# Fitting a nanobody to a DUF2251 domain-containing protein

A surface that mixes acidic side chains with aromatic rings poses a double problem: a binder must cover the rings while compensating any charged groups it deprives of water. The site considered here, formed by strands and loops of a DUF2251 domain-containing protein, is such a surface.

Target sequence: MQSLLFTPGDAYLAADSSTYPWYVVFEDEGVAAYFYACDRTRGTDDDAIVDAMLVYNVSSLRDPEKQRLASIQWSRDGMQAVMYLDGVAQGLFDFAKRIGSCRLDFPNFMAAQGETWRQSSHAWDDEALRTFESGLYAEPAN

Starting nanobody (VHH) sequence: QVQLQESGGGLVQPGGSLRLSCAASGTSSLYDGVGWYRQAPGKERELVASIGIMGTLRYAESVEGRFTISRDNVKNTLYLQMNSLKPEDTAMYYCRDKRRNSWGQGTQVTVSS

All structures and outcomes below were predicted by computation, and none was tested experimentally. Residues are numbered sequentially along each chain, without an antibody numbering scheme. Every mutation was in the nanobody, and each variant was made from the best design so far.

## 1. M54R

M54, in CDR2, lay against the target's Y36 and I49. With arginine in its place, the predicted interaction gained strength over the starting design, and M54R was carried forward.

R54 still rested on Y36, hydrogen-bonded to it, and formed a salt bridge with target E29. Arginine probably suited the position because its hydrocarbon stem could cover a ring while its charged tip reached an acid.

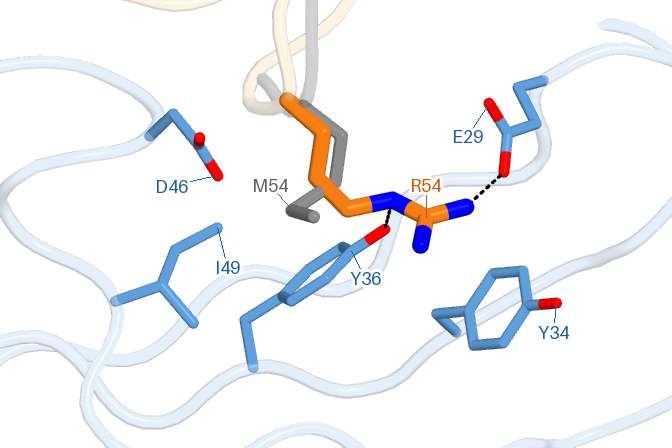
M54R near target E29, Y34, Y36 and I49, with the old side chain gray, the new one orange and target residues blue. Each close-up shows one of several predicted models, with close polar atoms joined by dashes; the text counts only contacts that most of the models share.

## 2. R99A

R99, in CDR3, touched target Y12 and formed a salt bridge with D16, though it also lay near the positive charge of target R40. Due to R99A, the modelled interaction was severely undermined, and R99 was kept.

Alanine only grazed Y12 and A14. Losing both the packing and a polar link to D16 apparently cost much more than any relief from repulsion could repay.

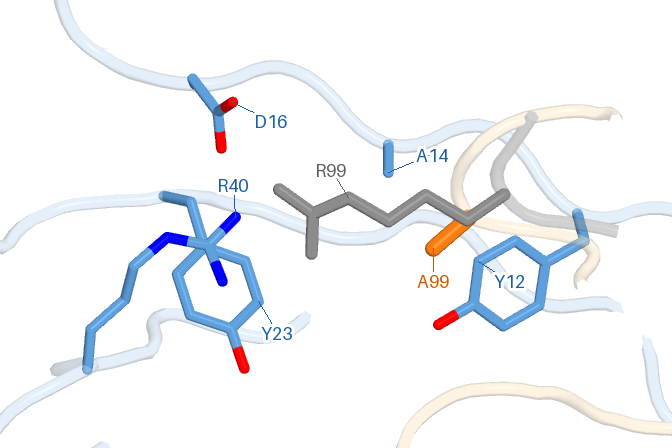
R99A with target Y12, A14, D16, Y23 and R40.

## 3. D32G+R99Y

This variant replaced R99, the partner of target Y12 and D16, together with D32 in CDR1, whose backbone hydrogen-bonded to target D45 despite the two acids' like charges. The pair fell far below the best design so far in predicted binding and was set aside.

Y99 contacted target Y12, A14 and Y23 and hydrogen-bonded to D16 and R40, while the G32 backbone bonded to Y12 and D45. These plausible contacts did not explain the loss, and neither mutation could be assigned the blame.

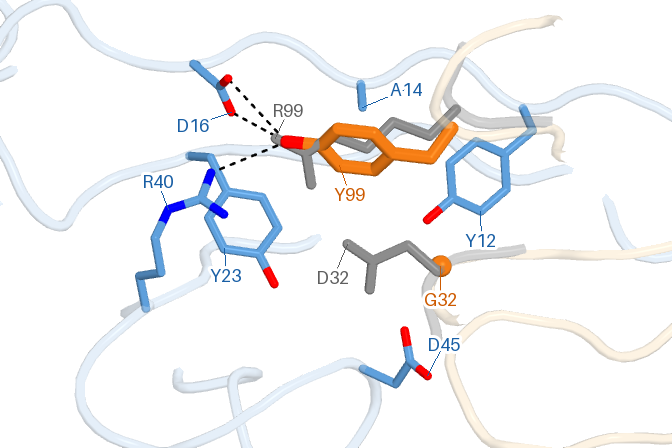
D32G+R99Y with target Y12, A14, D16, Y23, R40 and D45.

## 4. G52S

G52, in CDR2, made only glancing contact with target E27. On this prediction, G52S would make binding stronger, and it joined M54R in the best design so far.

Serine sat against target E29 and hydrogen-bonded to it, although the binder's R54 lost its hydrogen bond to Y36. The likely benefit was a small donor that reached the carboxylate without demanding much room.

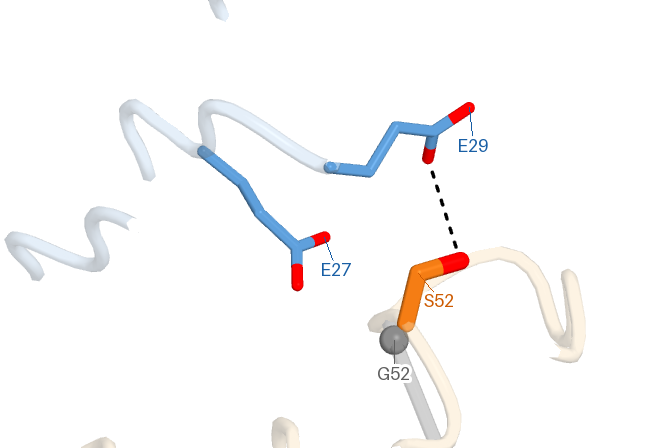
G52S beside target E27 and E29.

## 5. K98R

K98, in CDR3, formed a salt bridge with target D10 and lay against Y12. When evaluated, K98R hurt predicted binding, so lysine stayed.

Arginine kept both contacts and added a salt bridge to target E27 and a hydrogen bond to the A11 backbone. The contacts thus gave no reason for the decline. One possibility is that accommodating the larger group cost more than its new bonds returned.

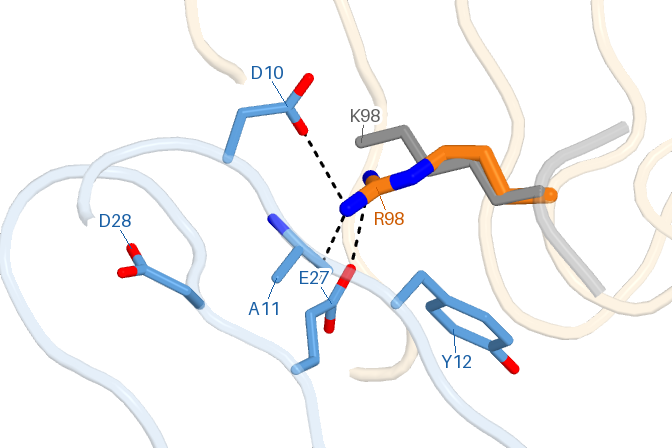
K98R with target D10, A11, Y12 and E27.

## 6. D32G

D32 was now mutated alone, removing an acid near target D45, to which its backbone was hydrogen-bonded. Computed binding moved downward, and the aspartate was retained.

Glycine preserved the backbone bond. Elsewhere, the binder's I53 gained contact with E27 and R54 regained its hydrogen bond to Y36, while R58 lost contact with E29. None of this clearly explained the result, though glycine may have made the loop too flexible.

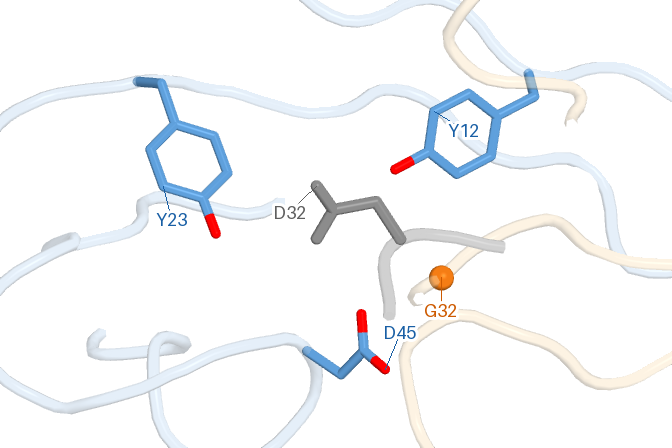
D32G with target Y12, Y23 and D45.

## 7. Y31R

Y31, in CDR1, rested on T44 in a target loop. The modelled interaction of the Y31R variant kept roughly the strength of the best design so far, and the variant was not adopted.

R31 hydrogen-bonded to the backbone of target G43, while the binder's D32 and I53 lost their contacts with D45. The gains and losses along this loop may have cancelled.

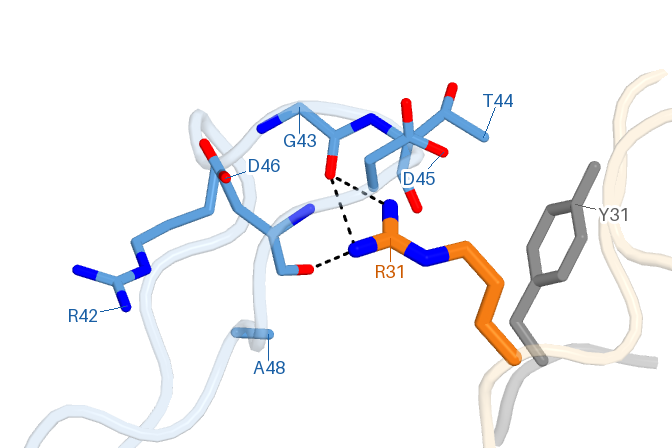
Y31R beside target R42, G43, T44, D45, D46 and A48.

## 8. R54F

At this stage R54 paired with target E29 and lay against Y34 and Y36. With the change to phenylalanine, the predicted interaction was undermined, and arginine remained.

F54 found hydrophobic partners in target Y36, I49 and F109, but the salt bridge was gone, as were the contacts of the binder's D32 and I53 with D45. Nonpolar packing seemed an inadequate substitute for the charge pair.

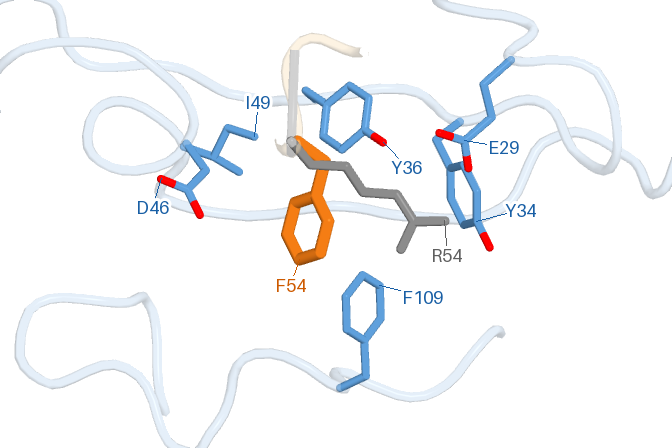
R54F with target E29, Y34, Y36, I49 and F109.

## 9. R54W

Tryptophan next replaced the same arginine, the partner of target E29, Y34 and Y36. This variant underperformed the best design so far in computed binding and was dropped.

W54 spread across target Y36, I49, F109 and M110. Like methionine and phenylalanine, it offered no charge to E29, which supported the inference that the salt bridge mattered more here than added hydrophobic surface.

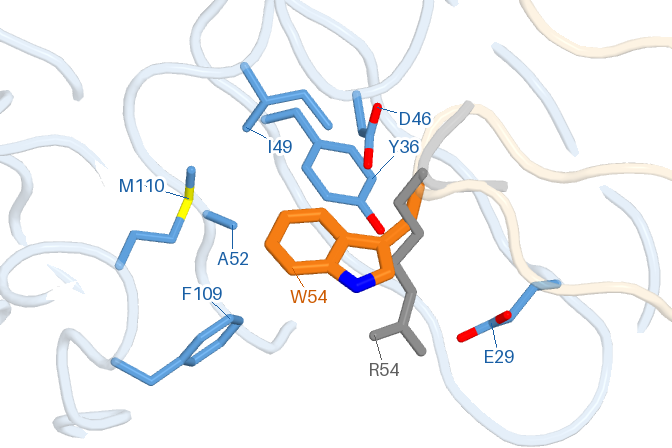
R54W with target E29, Y36, I49, F109 and M110.

## 10. S29T

The binder's S29, in CDR1, had no consistent contact with the target. By prediction, S29T would leave binding about the same, and serine was kept.

Threonine likewise found no lasting partner. Its extra methyl group presumably lay too far from the target to matter.

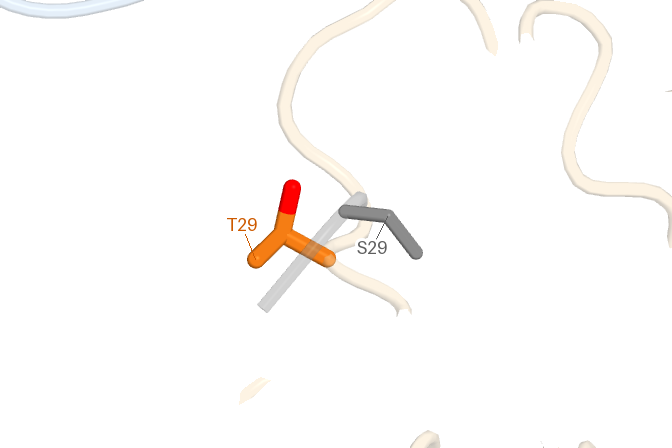
S29T, with no target residue close enough to be drawn.

## 11. G33A+S52G

G33, in CDR1, only brushed target Y12 and D45, whereas S52, here returned to glycine, hydrogen-bonded to E29. Evaluated together, the mutations hurt modelled binding, and neither was retained.

A33 settled against Y12, but the bond from position 52 to E29 vanished, along with the binder's Y31 contact with T44 and its R99 contact with A14. The decline was consistent with the benefit of serine in variant 4, although the effect of alanine could not be separated.

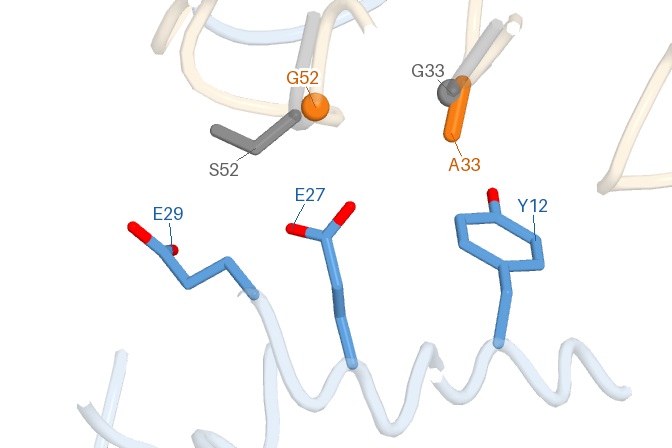
G33A+S52G with target Y12, E27 and E29.

## 12. Y31R+R99Y

In CDR1, Y31 touched target T44. In CDR3, R99 contacted target Y12, A14 and Y23 and paired with D16, close to R40. With both replaced, predicted binding moved upward, and this variant became the best design so far.

R31 hydrogen-bonded to the target backbone at R42, G43 and D46 and rested on A48. Y99 lay against A14 and Y23 and hydrogen-bonded to both D16 and R40, a role suited to a neutral hydroxyl that can donate and accept. The binder's D32 and I53 left D45, with D32 now bonding to Y23 and I53 touching Y12, and the G33 backbone also bonded to Y12.

Y31R alone had changed little, and R99Y had fared badly alongside D32G on an earlier design. The gain may therefore have depended on a joint rearrangement, but R99Y was never examined alone.

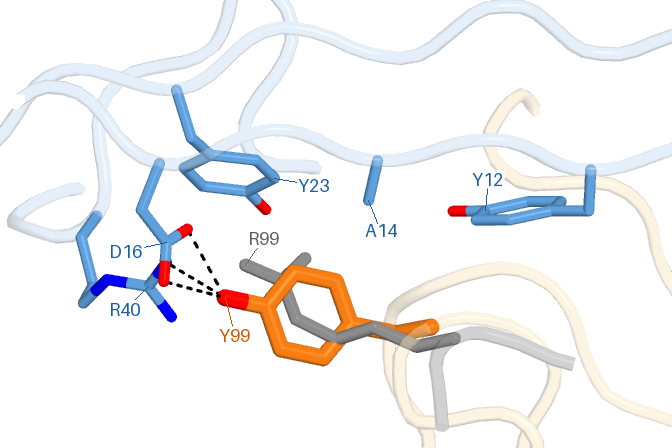
R99Y with target Y12, A14, D16, Y23 and R40.

## 13. I53T

I53, in CDR2, nestled among target Y12, V25, Y36 and I49, with its backbone hydrogen-bonded to E27. The computed interaction of the I53T variant lost strength against the best design so far, so isoleucine stayed.

Threonine kept the backbone bond and added a side-chain bond to E27, but no longer reached Y12 or V25. The smaller, more polar residue probably filled this hydrophobic patch less well.

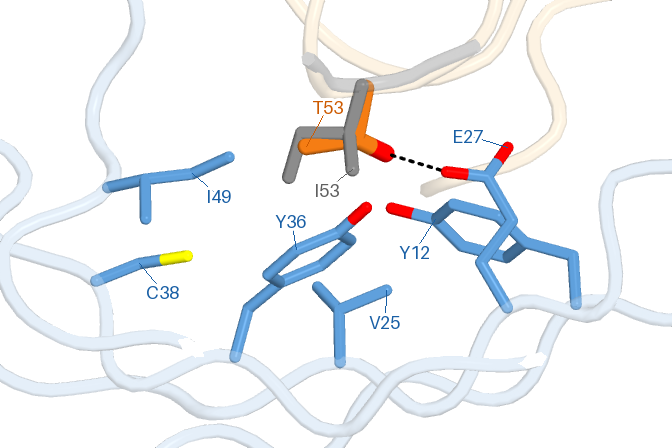
I53T among target Y12, V25, E27, Y36 and I49.

## 14. Y99F

Y99F removed the hydroxyl through which Y99 bonded to target D16 and R40. Without that group, the predicted interaction was undermined, and tyrosine was kept.

F99 still covered target A14 and Y23 and also touched Y12, which the binder's I53 no longer contacted. Since the ring remained well packed, the lost hydrogen bonds were the likeliest cause.

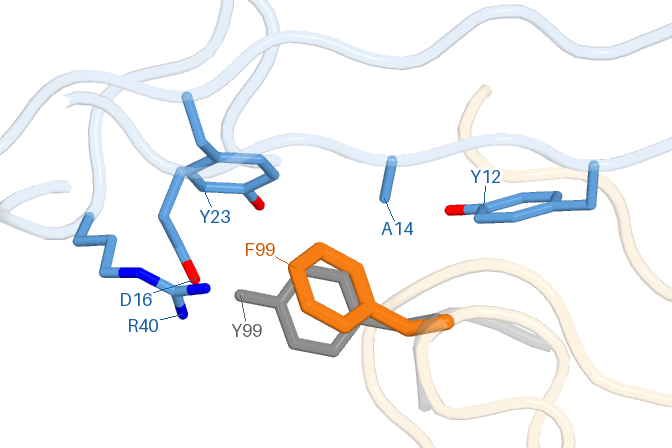
Y99F with target Y12, A14, D16, Y23 and R40.

## 15. I53Y

Tyrosine replaced I53 in its seat among target Y12, V25, Y36 and I49. In the prediction, this variant greatly underperformed the best design so far, and it was discarded.

The complex could not be modelled with confidence, so no new contacts could be assigned. A long, rigid ring may have been too large for the space that isoleucine occupied.

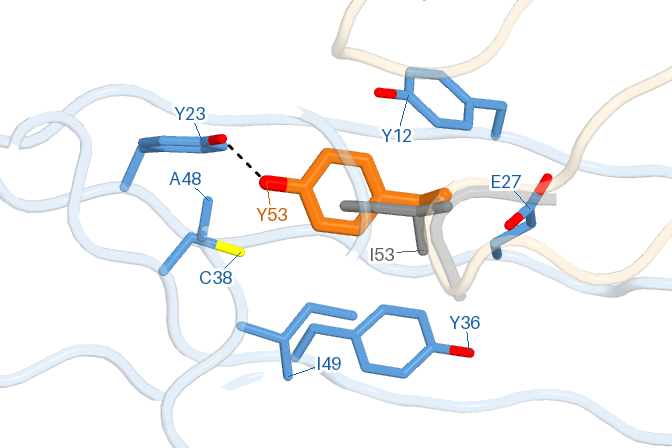
I53Y with target Y12, Y23, E27, Y36 and I49.

## 16. R54Y+K98R

Both original residues made salt bridges, R54 in CDR2 with target E29 and K98 in CDR3 with D10. On this prediction, R54Y+K98R would make binding much weaker, and the pair was not taken forward.

Y54 contacted target Y36, I49 and F109 without pairing with E29, while R98 kept D10 and Y12. The binder's framework residue Y37 lost its hydrogen bond to D10, and S52 no longer packed against E29. The result agreed with earlier losses at both positions, but each mutation's share was unknown.

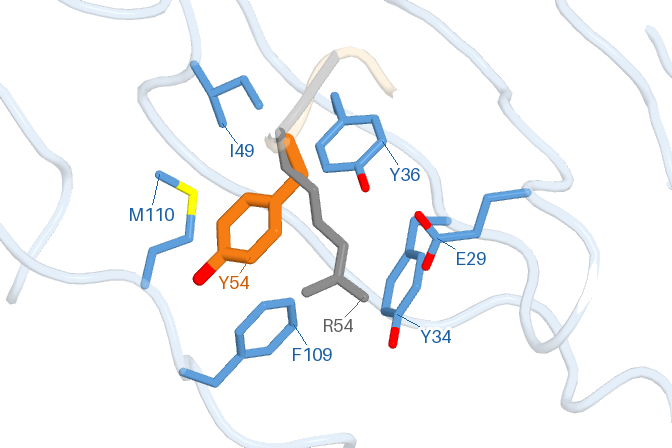
R54Y with target E29, Y34, Y36, I49 and F109.

## 17. T56R

T56, in CDR2, touched target E29 and hydrogen-bonded to it. On evaluation, T56R neither helped nor hurt predicted binding appreciably, and threonine remained.

R56 scarcely reached E29, and the binder's R54 lost its packing against Y36. The added charge formed no salt bridge, although general attraction to the acidic surface may have offset the lost contacts.

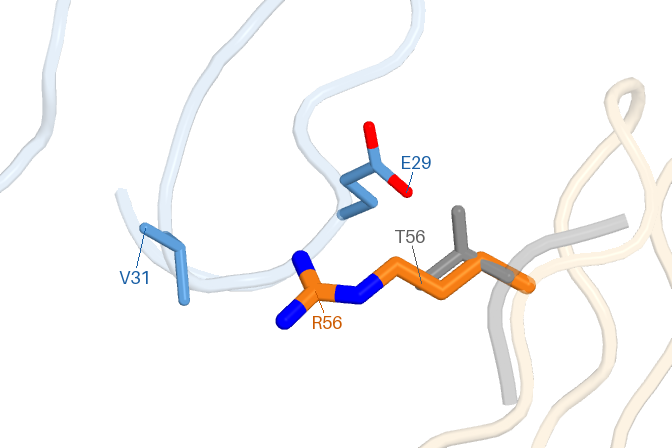
T56R beside target E29 and V31.

## What the target wants from a binder

The best design overall was variant 12, which carried Y31R+G52S+M54R+R99Y. It was predicted to bind far better than the starting nanobody, and its interface was modelled with confidence.

Final sequence: QVQLQESGGGLVQPGGSLRLSCAASGTSSLRDGVGWYRQAPGKERELVASISIRGTLRYAESVEGRFTISRDNVKNTLYLQMNSLKPEDTAMYYCRDKYRNSWGQGTQVTVSS

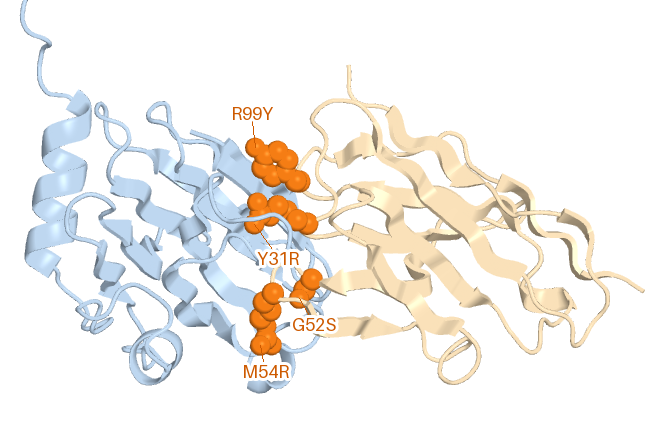
The whole final complex, with the target pale blue, the binder pale orange and the side chains that differ from the start as orange spheres.

The predictions favor a compact hydrophobic center surrounded by well-placed polar groups. At the center, binder position 53 is best served, among the residues tried, by isoleucine against target Y12, V25, Y36 and I49. Beside it, arginine at 54 and a small hydroxyl residue at 52 engage target E29, supported by the binder's T56 and R58.

In CDR3, they favor lysine at 98, which shares target D10 with framework Y37, and a residue at 99 that both packs and makes a polar link to D16. Tyrosine, which also bonds to target R40, is favored there when accompanied by arginine at 31, which holds the backbone of the target loop. Aspartate is preferred to glycine at 32.

The predictions argue against threonine or tyrosine at 53, aromatic rings at 54, arginine at 98, and removal of the polar tip at 99. Additional contacts alone are a poor guide on this surface, since several variants gained them and still lost predicted strength.